# Fitting a helix to the charged face of a GntR family regulator

This site on a GntR family transcriptional regulator mixes nonpolar side chains with lysines, arginines and acids. A binder has to cover the greasy surface while finding partners for polar groups that would otherwise be content in water.

Target sequence: MIEFRVDTGSGVPPYRQLVHQVEHALRLGRLRVGDRLPTVKDVAKRLVINPNTVLKAYRELEHKGLVKGRPGQGTFVERGLTGLPADKQAELRAGLERWLAEAYRAGMDSDGIAALVATVLHDFKS

Starting minibinder, 65 residues: SGEEEENRRLLKSAKELYEEAKRRGNKESASLLKNAIRAVEEGNPDGYISAFYMYQFAAQDLAEQ

Structure prediction before any mutation:
Amino acid sequence: MIEFRVDTGSGVPPYRQLVHQVEHALRLGRLRVGDRLPTVKDVAKRLVINPNTVLKAYRELEHKGLVKGRPGQGTFVERGLTGLPADKQAELRAGLERWLAEAYRAGMDSDGIAALVATVLHDFKS
Amino acid sequence: SGEEEENRRLLKSAKELYEEAKRRGNKESASLLKNAIRAVEEGNPDGYISAFYMYQFAAQDLAEQ
């Protein structure tokens, strides 16, 4: 089941952070059609945030057609975001994990890795 | 439609659980369920979605009581 995090210092409203995390999990294939989301109460308790914030995030996800609440059963992923098969996503993830291991071994830290990735992504846009 | 049938079931379930919350004296869950019922009766799509999550929260709260 997806595990949410909230960064109160980021300047991004917490409900938007929750929405983005679901969207990213869908793109990465970590969350798939038919997967169950944690309840509003469980998320609010774990993150120590107002339940209305979680409700707002889940409402937005339903409005986008990404999840659907089903009475008596829970909230489920309704639609994916990407066309990539799950095994292709797993292959790409494994390659990235190997690259990250090499980057850390070469002496990079997480901030340096993030900056490099952002630069490479920007250059690929051209 | 299937969506209208789901909303009708949500309304029925919310009303039943509201009476249970009142019977137990759980004022917070009763208030939340009253809001869920009102949201369903207003009939707009955002109201139904909010009502589901208000219902889910209250149902879990009562089950854990």
């Amino acid at each position: 089941m997806i595990e949410f995090r909230v960064d109160t210092g980021s300047g991004v409203p917490p409900y938007r952070q929750l929405v983005h995390q679901v969207e990213h999990a869908l793109r990465l294939g970590r969350l798939r059609v038919g997967d169950r989301l944690p309840t509003v109460k469980d998320v609010a308790k774990r993150l120590v945030i107002n339940p209305n914030t979680v409700l707002k995030a889940y409402r937005e996800l339903e409005h986008k057609g990404l999840v659907k609440g089903r009475p008596g059963q829970g909230t489920f992923v309704e639609r994916g975001l990407t066309g990539l098969p799950a095994d292709k996503q797993a292959e790409l993830r494994a390659g990235l994990e190997r690259w990250l291991a090499e980057a850390y071994r070469a002496g990079m830290d997480s901030d340096g890795i993030a900056a490099l990735v952002a630069t490479v992504l920007h250059d690929f846009k051209s | 439609s299937g969506e209208e049938e789901e909303n009708r079931r949500l309304l029925k379930s919310a009303k039943e659980l509201y009476e249970e919350a009142k019977r137990r004296g759980n004022k917070e869950s009763a208030s939340l369920l009253k809001n869920a019922i009102r949201a369903v009766e207003e009939g707009n799509p955002d109201g139904y979605i909010s009502a589901f999550y208000m219902y889910q929260f209250a149902a879990q709260d009562l089950a854990e009581q």

Nothing here is measured: both the structures and the effects on binding are computed.

The binder starts with its third helix against the site. Its Tyr53 sits among target Val40, Leu55, Tyr58, Glu62 and Thr75. The early part of the helix faces target Arg59, and the far end faces target Thr39, Lys41 and Asp42. Each variant is made from the working design, the best so far, and compared with it.

## The Arg59 side of the target and the binder's second helix

Ile49→Asn, in helix 3, is predicted to be very harmful. The isoleucine rests against target Arg59 and Glu62, and with asparagine the binder has no reliable placement. Charged side chains have nonpolar stems, which a short amide probably covers poorly.

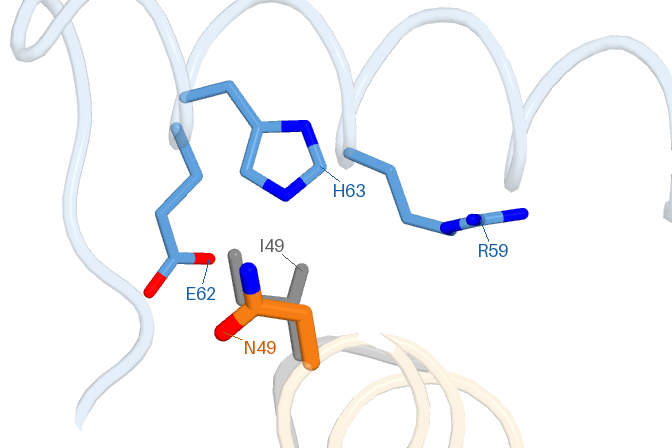
Ile49→Asn beside target Arg59, Glu62 and His63, with the old side chain gray, the new one orange and target residues blue. Only one of the repeated predictions is pictured each time, with dashes for its possible hydrogen bonds; the discussion ignores those that don't recur across predictions.

Ala39→Met, in helix 2, is predicted to improve binding and enters the working design. Neither side chain makes steady contact with the target. Elsewhere, binder Leu32 now meets target Pro51 and binder Asp46 forms a salt bridge with target Arg59, while binder Gln60 loses its packing against target Thr39. The larger residue may adjust how the helices sit together.

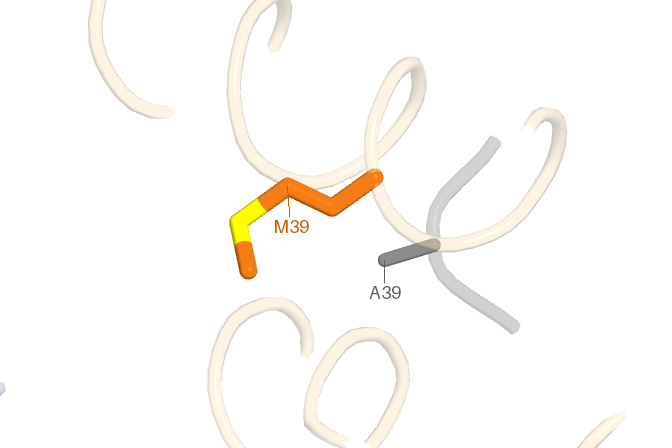
Ala39→Met, with no target residue near enough to draw.

Asp46→Ser, early in helix 3, brings a large predicted loss. Aspartate lies against target Arg59 and pairs with its charge, whereas neutral serine only grazes it. Binder Leu32, Met54 and Asp61 also lose packing, so the effect seems to spread along the interface.

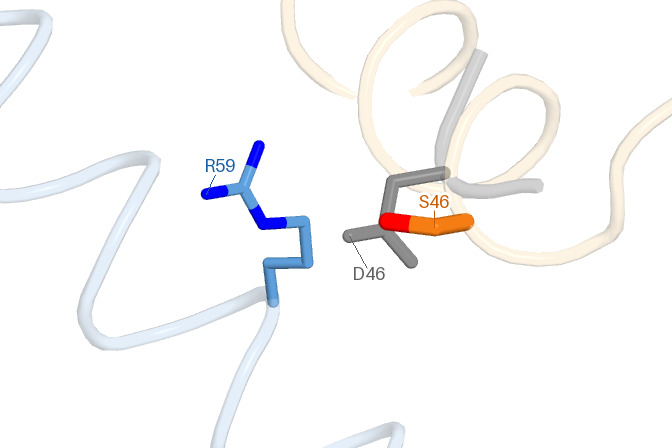
Asp46→Ser next to target Arg59.

Asp46→Lys is predicted to impair binding severely. Lysine hardly contacts target Arg59, and the same outlying packing disappears. Repulsion may contribute, but the missing salt bridge would explain both this result and the serine one.

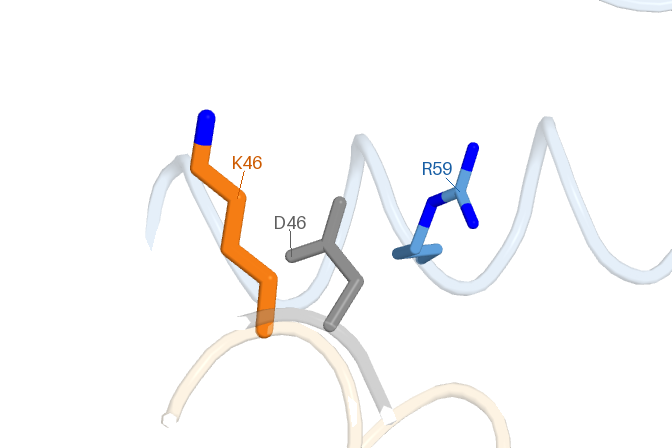
Asp46→Lys, shown with target Arg59.

## Polar groups at either end of the site

Gln56→Glu, in helix 3, is predicted to be harmful. Both residues lean on target Thr39, but glutamate loses the hydrogen bond to the backbone of target Val40, and binder Tyr53 loses its bond to target Thr75. The shapes are nearly identical, so this spot apparently prefers a neutral amide. A new salt bridge from binder Glu3 to target Lys68 does not compensate.

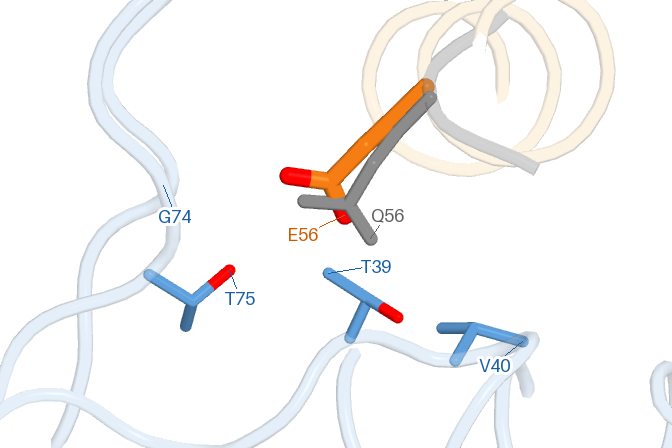
Gln56→Glu among target Thr39, Val40, Gly74 and Thr75.

One turn along, Gln60→Lys gives a large predicted loss. Glutamine hydrogen-bonds to target Thr39 and Asp42 and lies against target Lys41; the variant cannot be docked with confidence. Lysine could in principle pair with the aspartate, but it cannot accept a hydrogen bond and may be repelled by the target's lysine.

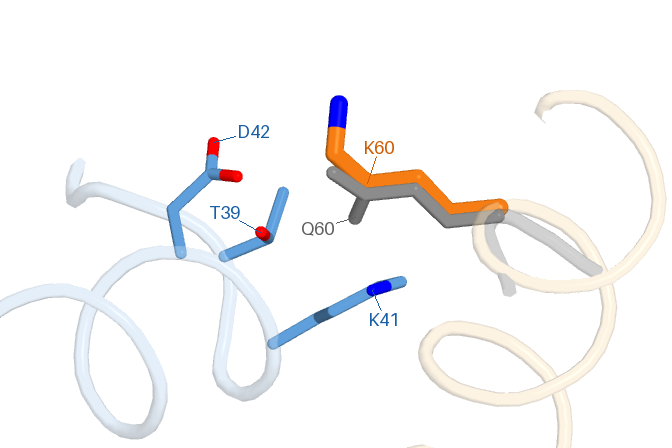
Gln60→Lys near target Thr39, Lys41 and Asp42.

Back at the other end, Asp46→Trp is predicted to be very harmful. The ring reaches target His63, but the salt bridge and packing with target Arg59 are gone. Added bulk seems a poor substitute for a well-placed carboxylate.

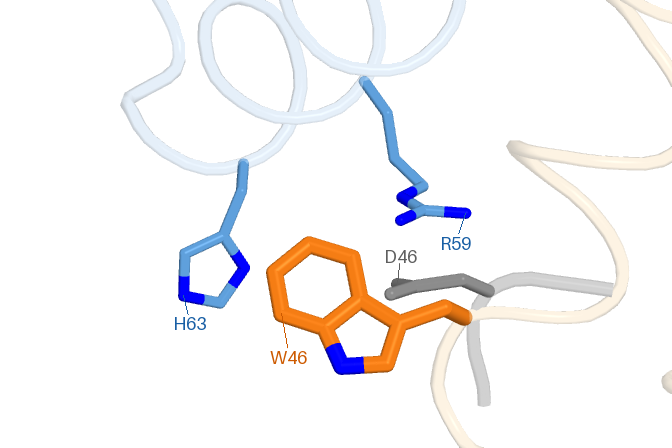
Asp46→Trp alongside target Arg59 and His63.

## The middle of the binding helix

Tyr55→His is predicted to be helpful, and it joins Met39 in the working design. Neither ring touches the target consistently, and the contacts do not explain the gain.

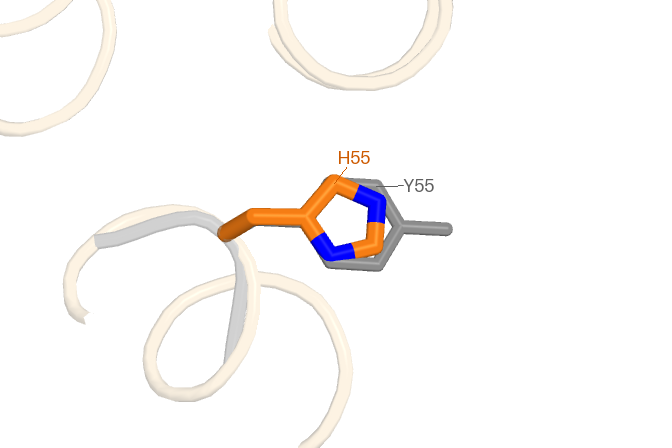
Tyr55→His, with no target residue within drawing distance.

Phe57→Val is predicted to impair binding sharply. Phenylalanine spans target Val40, Lys41 and Pro51, while valine reaches only Val40. The salt bridge from binder Asp46 to target Arg59 also goes, although binder Glu64 gains one with target Lys45. Being hydrophobic is apparently insufficient without the ring's reach.

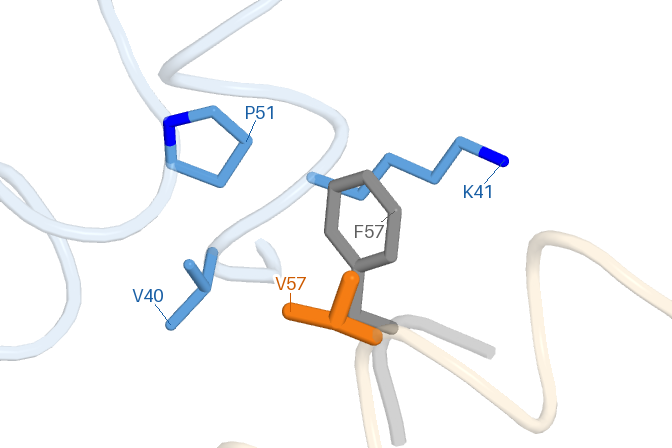
Phe57→Val facing target Val40, Lys41 and Pro51.

Ala59→Val is predicted to be harmless, leaving binding about the same. Neither residue has a steady partner on the target, which may be why the extra bulk is tolerated. The working design keeps alanine.

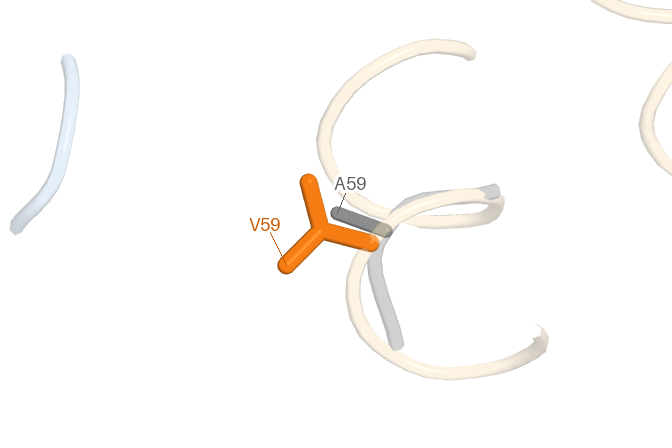
Ala59→Val, too far from the target for any of its residues to appear.

## Around target Lys41

Gln60→Ala produces a large predicted loss. Alanine still touches target Lys41 but cannot hydrogen-bond to target Thr39 or Asp42. Its neighbours suffer too: binder Gln56 loses its bond to the target backbone, and binder Asp61 its salt bridge to target Lys41. Together with the lysine variant, this suggests that the amide helps seat this end of the helix.

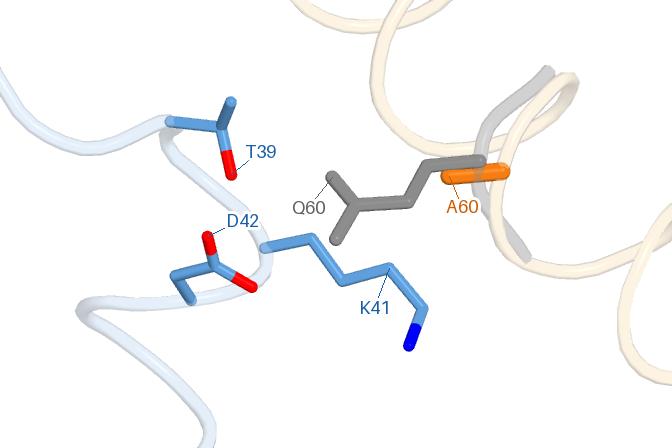
Gln60→Ala with target Thr39, Lys41 and Asp42.

Near the binder's C terminus, Glu64→Trp is predicted to be very harmful. Glutamate sits close to the like charge of target Asp42 but forms a salt bridge with target Lys41, whereas tryptophan finds no lasting contact. The attraction probably outweighs the repulsion, and this swap removes both.

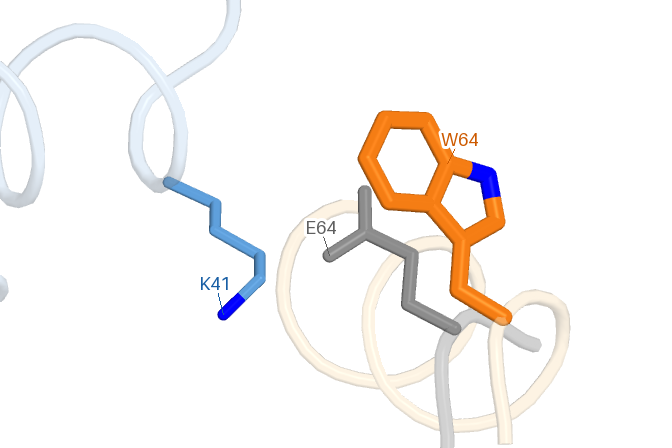
Glu64→Trp beside target Lys41.

## Target Glu62 and the neighbouring strand

Ile49→Arg is predicted to impair binding greatly. Arginine keeps contact with target Arg59 and makes a salt bridge with target Glu62. However, binder Tyr53 parts from target Thr75, and binder Asp46 loses a hydrogen bond to target His63. The new ion pair may come at the expense of the surrounding fit.

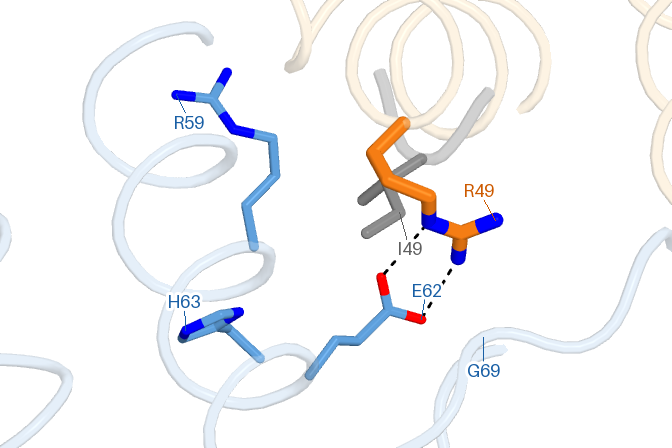
Ile49→Arg among target Arg59, Glu62, His63 and Gly69.

For Phe52→Glu, a turn further along helix 3, the predicted loss is large. The ring lies across target Gly69, Arg70 and Pro71, and no dependable binding mode emerges with glutamate. Glycine leaves the backbone accessible and proline offers a nonpolar ring, a surface likely better suited to an aromatic face than to a carboxylate.

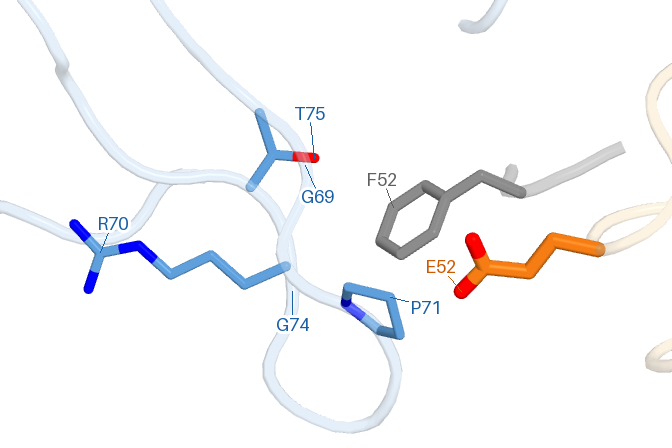
Phe52→Glu near target Gly69, Arg70, Pro71, Gly74 and Thr75.

## The flanks of the central patch

Phe57→Asp is predicted to be very harmful. It removes the ring that covers target Val40, Lys41 and Pro51, and the binder's position becomes uncertain. Although an acid could pair with that lysine, this result and the valine one both point to a need for broad nonpolar contact.

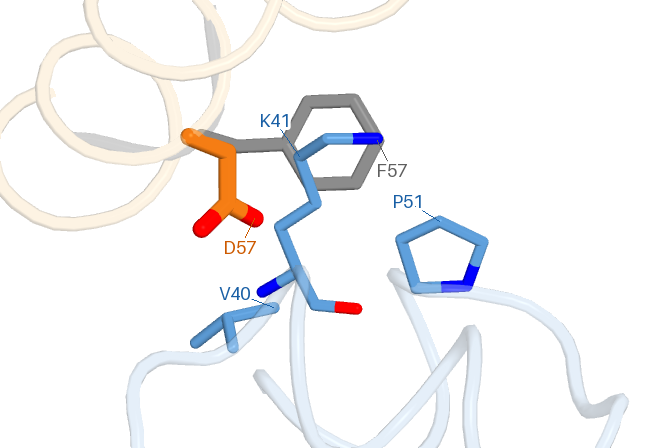
Phe57→Asp laid onto the earlier design's pose, with target Val40, Lys41 and Pro51.

Ile49→Lys carries a large predicted loss. Lysine keeps the contacts with target Arg59 and Glu62, adds a salt bridge to the latter and reaches target His63. Yet binder Asp46 loses its salt bridge, and binder Tyr53 its hydrogen bond to target Thr75. As with arginine, a long cation seems to disturb interactions that isoleucine leaves intact.

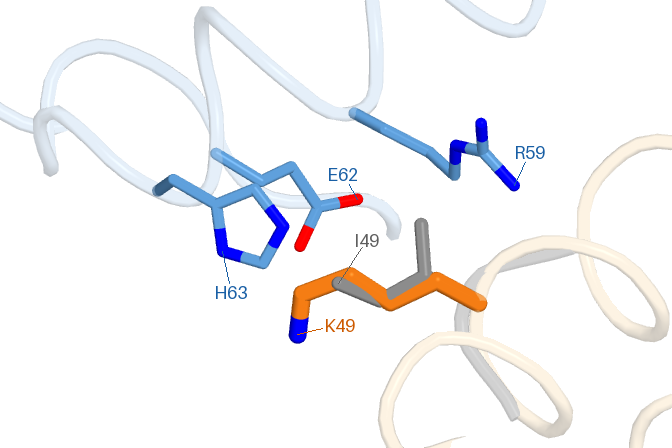
Ile49→Lys next to target Arg59, Glu62 and His63.

Gln56→Phe is predicted to impair binding severely, and the complex can no longer be modelled reliably. The phenyl ring cannot replace glutamine's hydrogen bond to the backbone of target Val40, and it may crowd target Thr39. Glutamate also forfeits that bond, making it a plausible common cause.

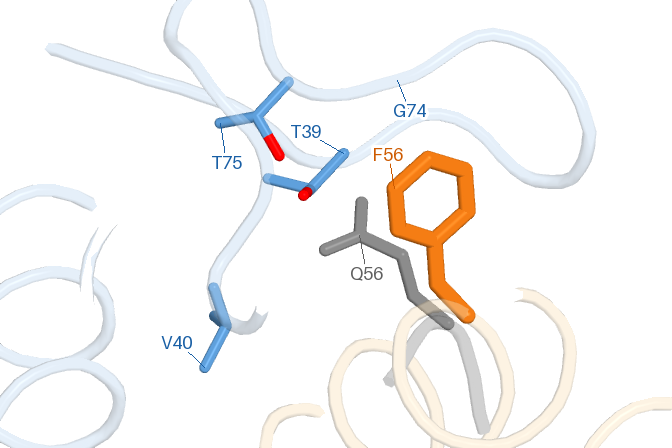
Gln56→Phe overlaid on the earlier design's pose, with target Thr39, Val40, Gly74 and Thr75.

In helix 2, Leu32→Asn is predicted to be very harmful. Leucine rests on target Pro51, with which the polar asparagine keeps no steady contact. Binder Ser50 also leaves target Leu55, and new contacts with target Lys68 and Gly74 do not make up for it. Nonpolar cover for the proline probably matters, though asparagine may also weaken the helix.

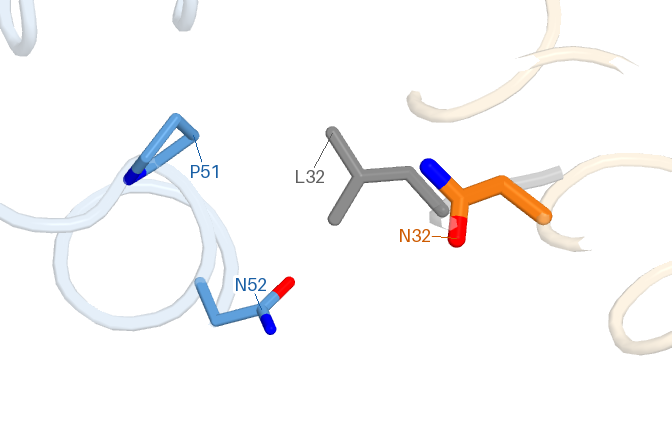
Leu32→Asn beside target Pro51 and Asn52.

## The whole interface

The best design carries Ala39→Met/Tyr55→His, a large predicted gain over the start, and its interface is modelled with confidence.

Final sequence: SGEEEENRRLLKSAKELYEEAKRRGNKESASLLKNAIRMVEEGNPDGYISAFYMHQFAAQDLAEQ

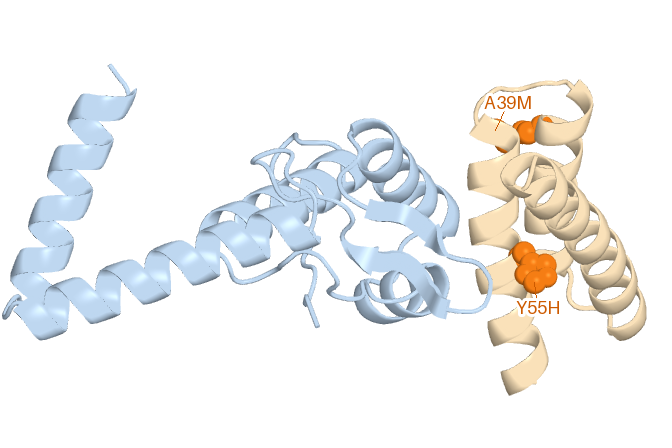
The final complex, with the target pale blue, the binder pale orange and the side chains of Ala39→Met/Tyr55→His as orange spheres.

The predictions favor a helix with an aromatic centre. Binder Phe52 covers the target's Gly69 to Pro71 stretch, and binder Phe57 spans target Val40, Lys41 and Pro51. Binder Tyr53 lies between them and hydrogen-bonds to target Glu62 and Thr75, although no swap tests it. On the flanks, the binder does best with aliphatic Ile49 and Leu32.

Around that centre, the favored polar residues are specific: an acid at binder position 46 for target Arg59, an acid at 64, alongside the untested binder Asp61, for target Lys41, and glutamines at 56 and 60 for the target's Thr39 to Asp42 segment. Positions without steady target contact deserve attention too, since binder Met39 and His55 each bring a predicted gain.

The predictions argue against shrinking or charging the phenylalanines, putting polar residues at binder positions 32 and 49, and trading the binder's paired acids or amides for bulk. They also disfavor a new salt bridge that costs existing hydrogen bonds and packing.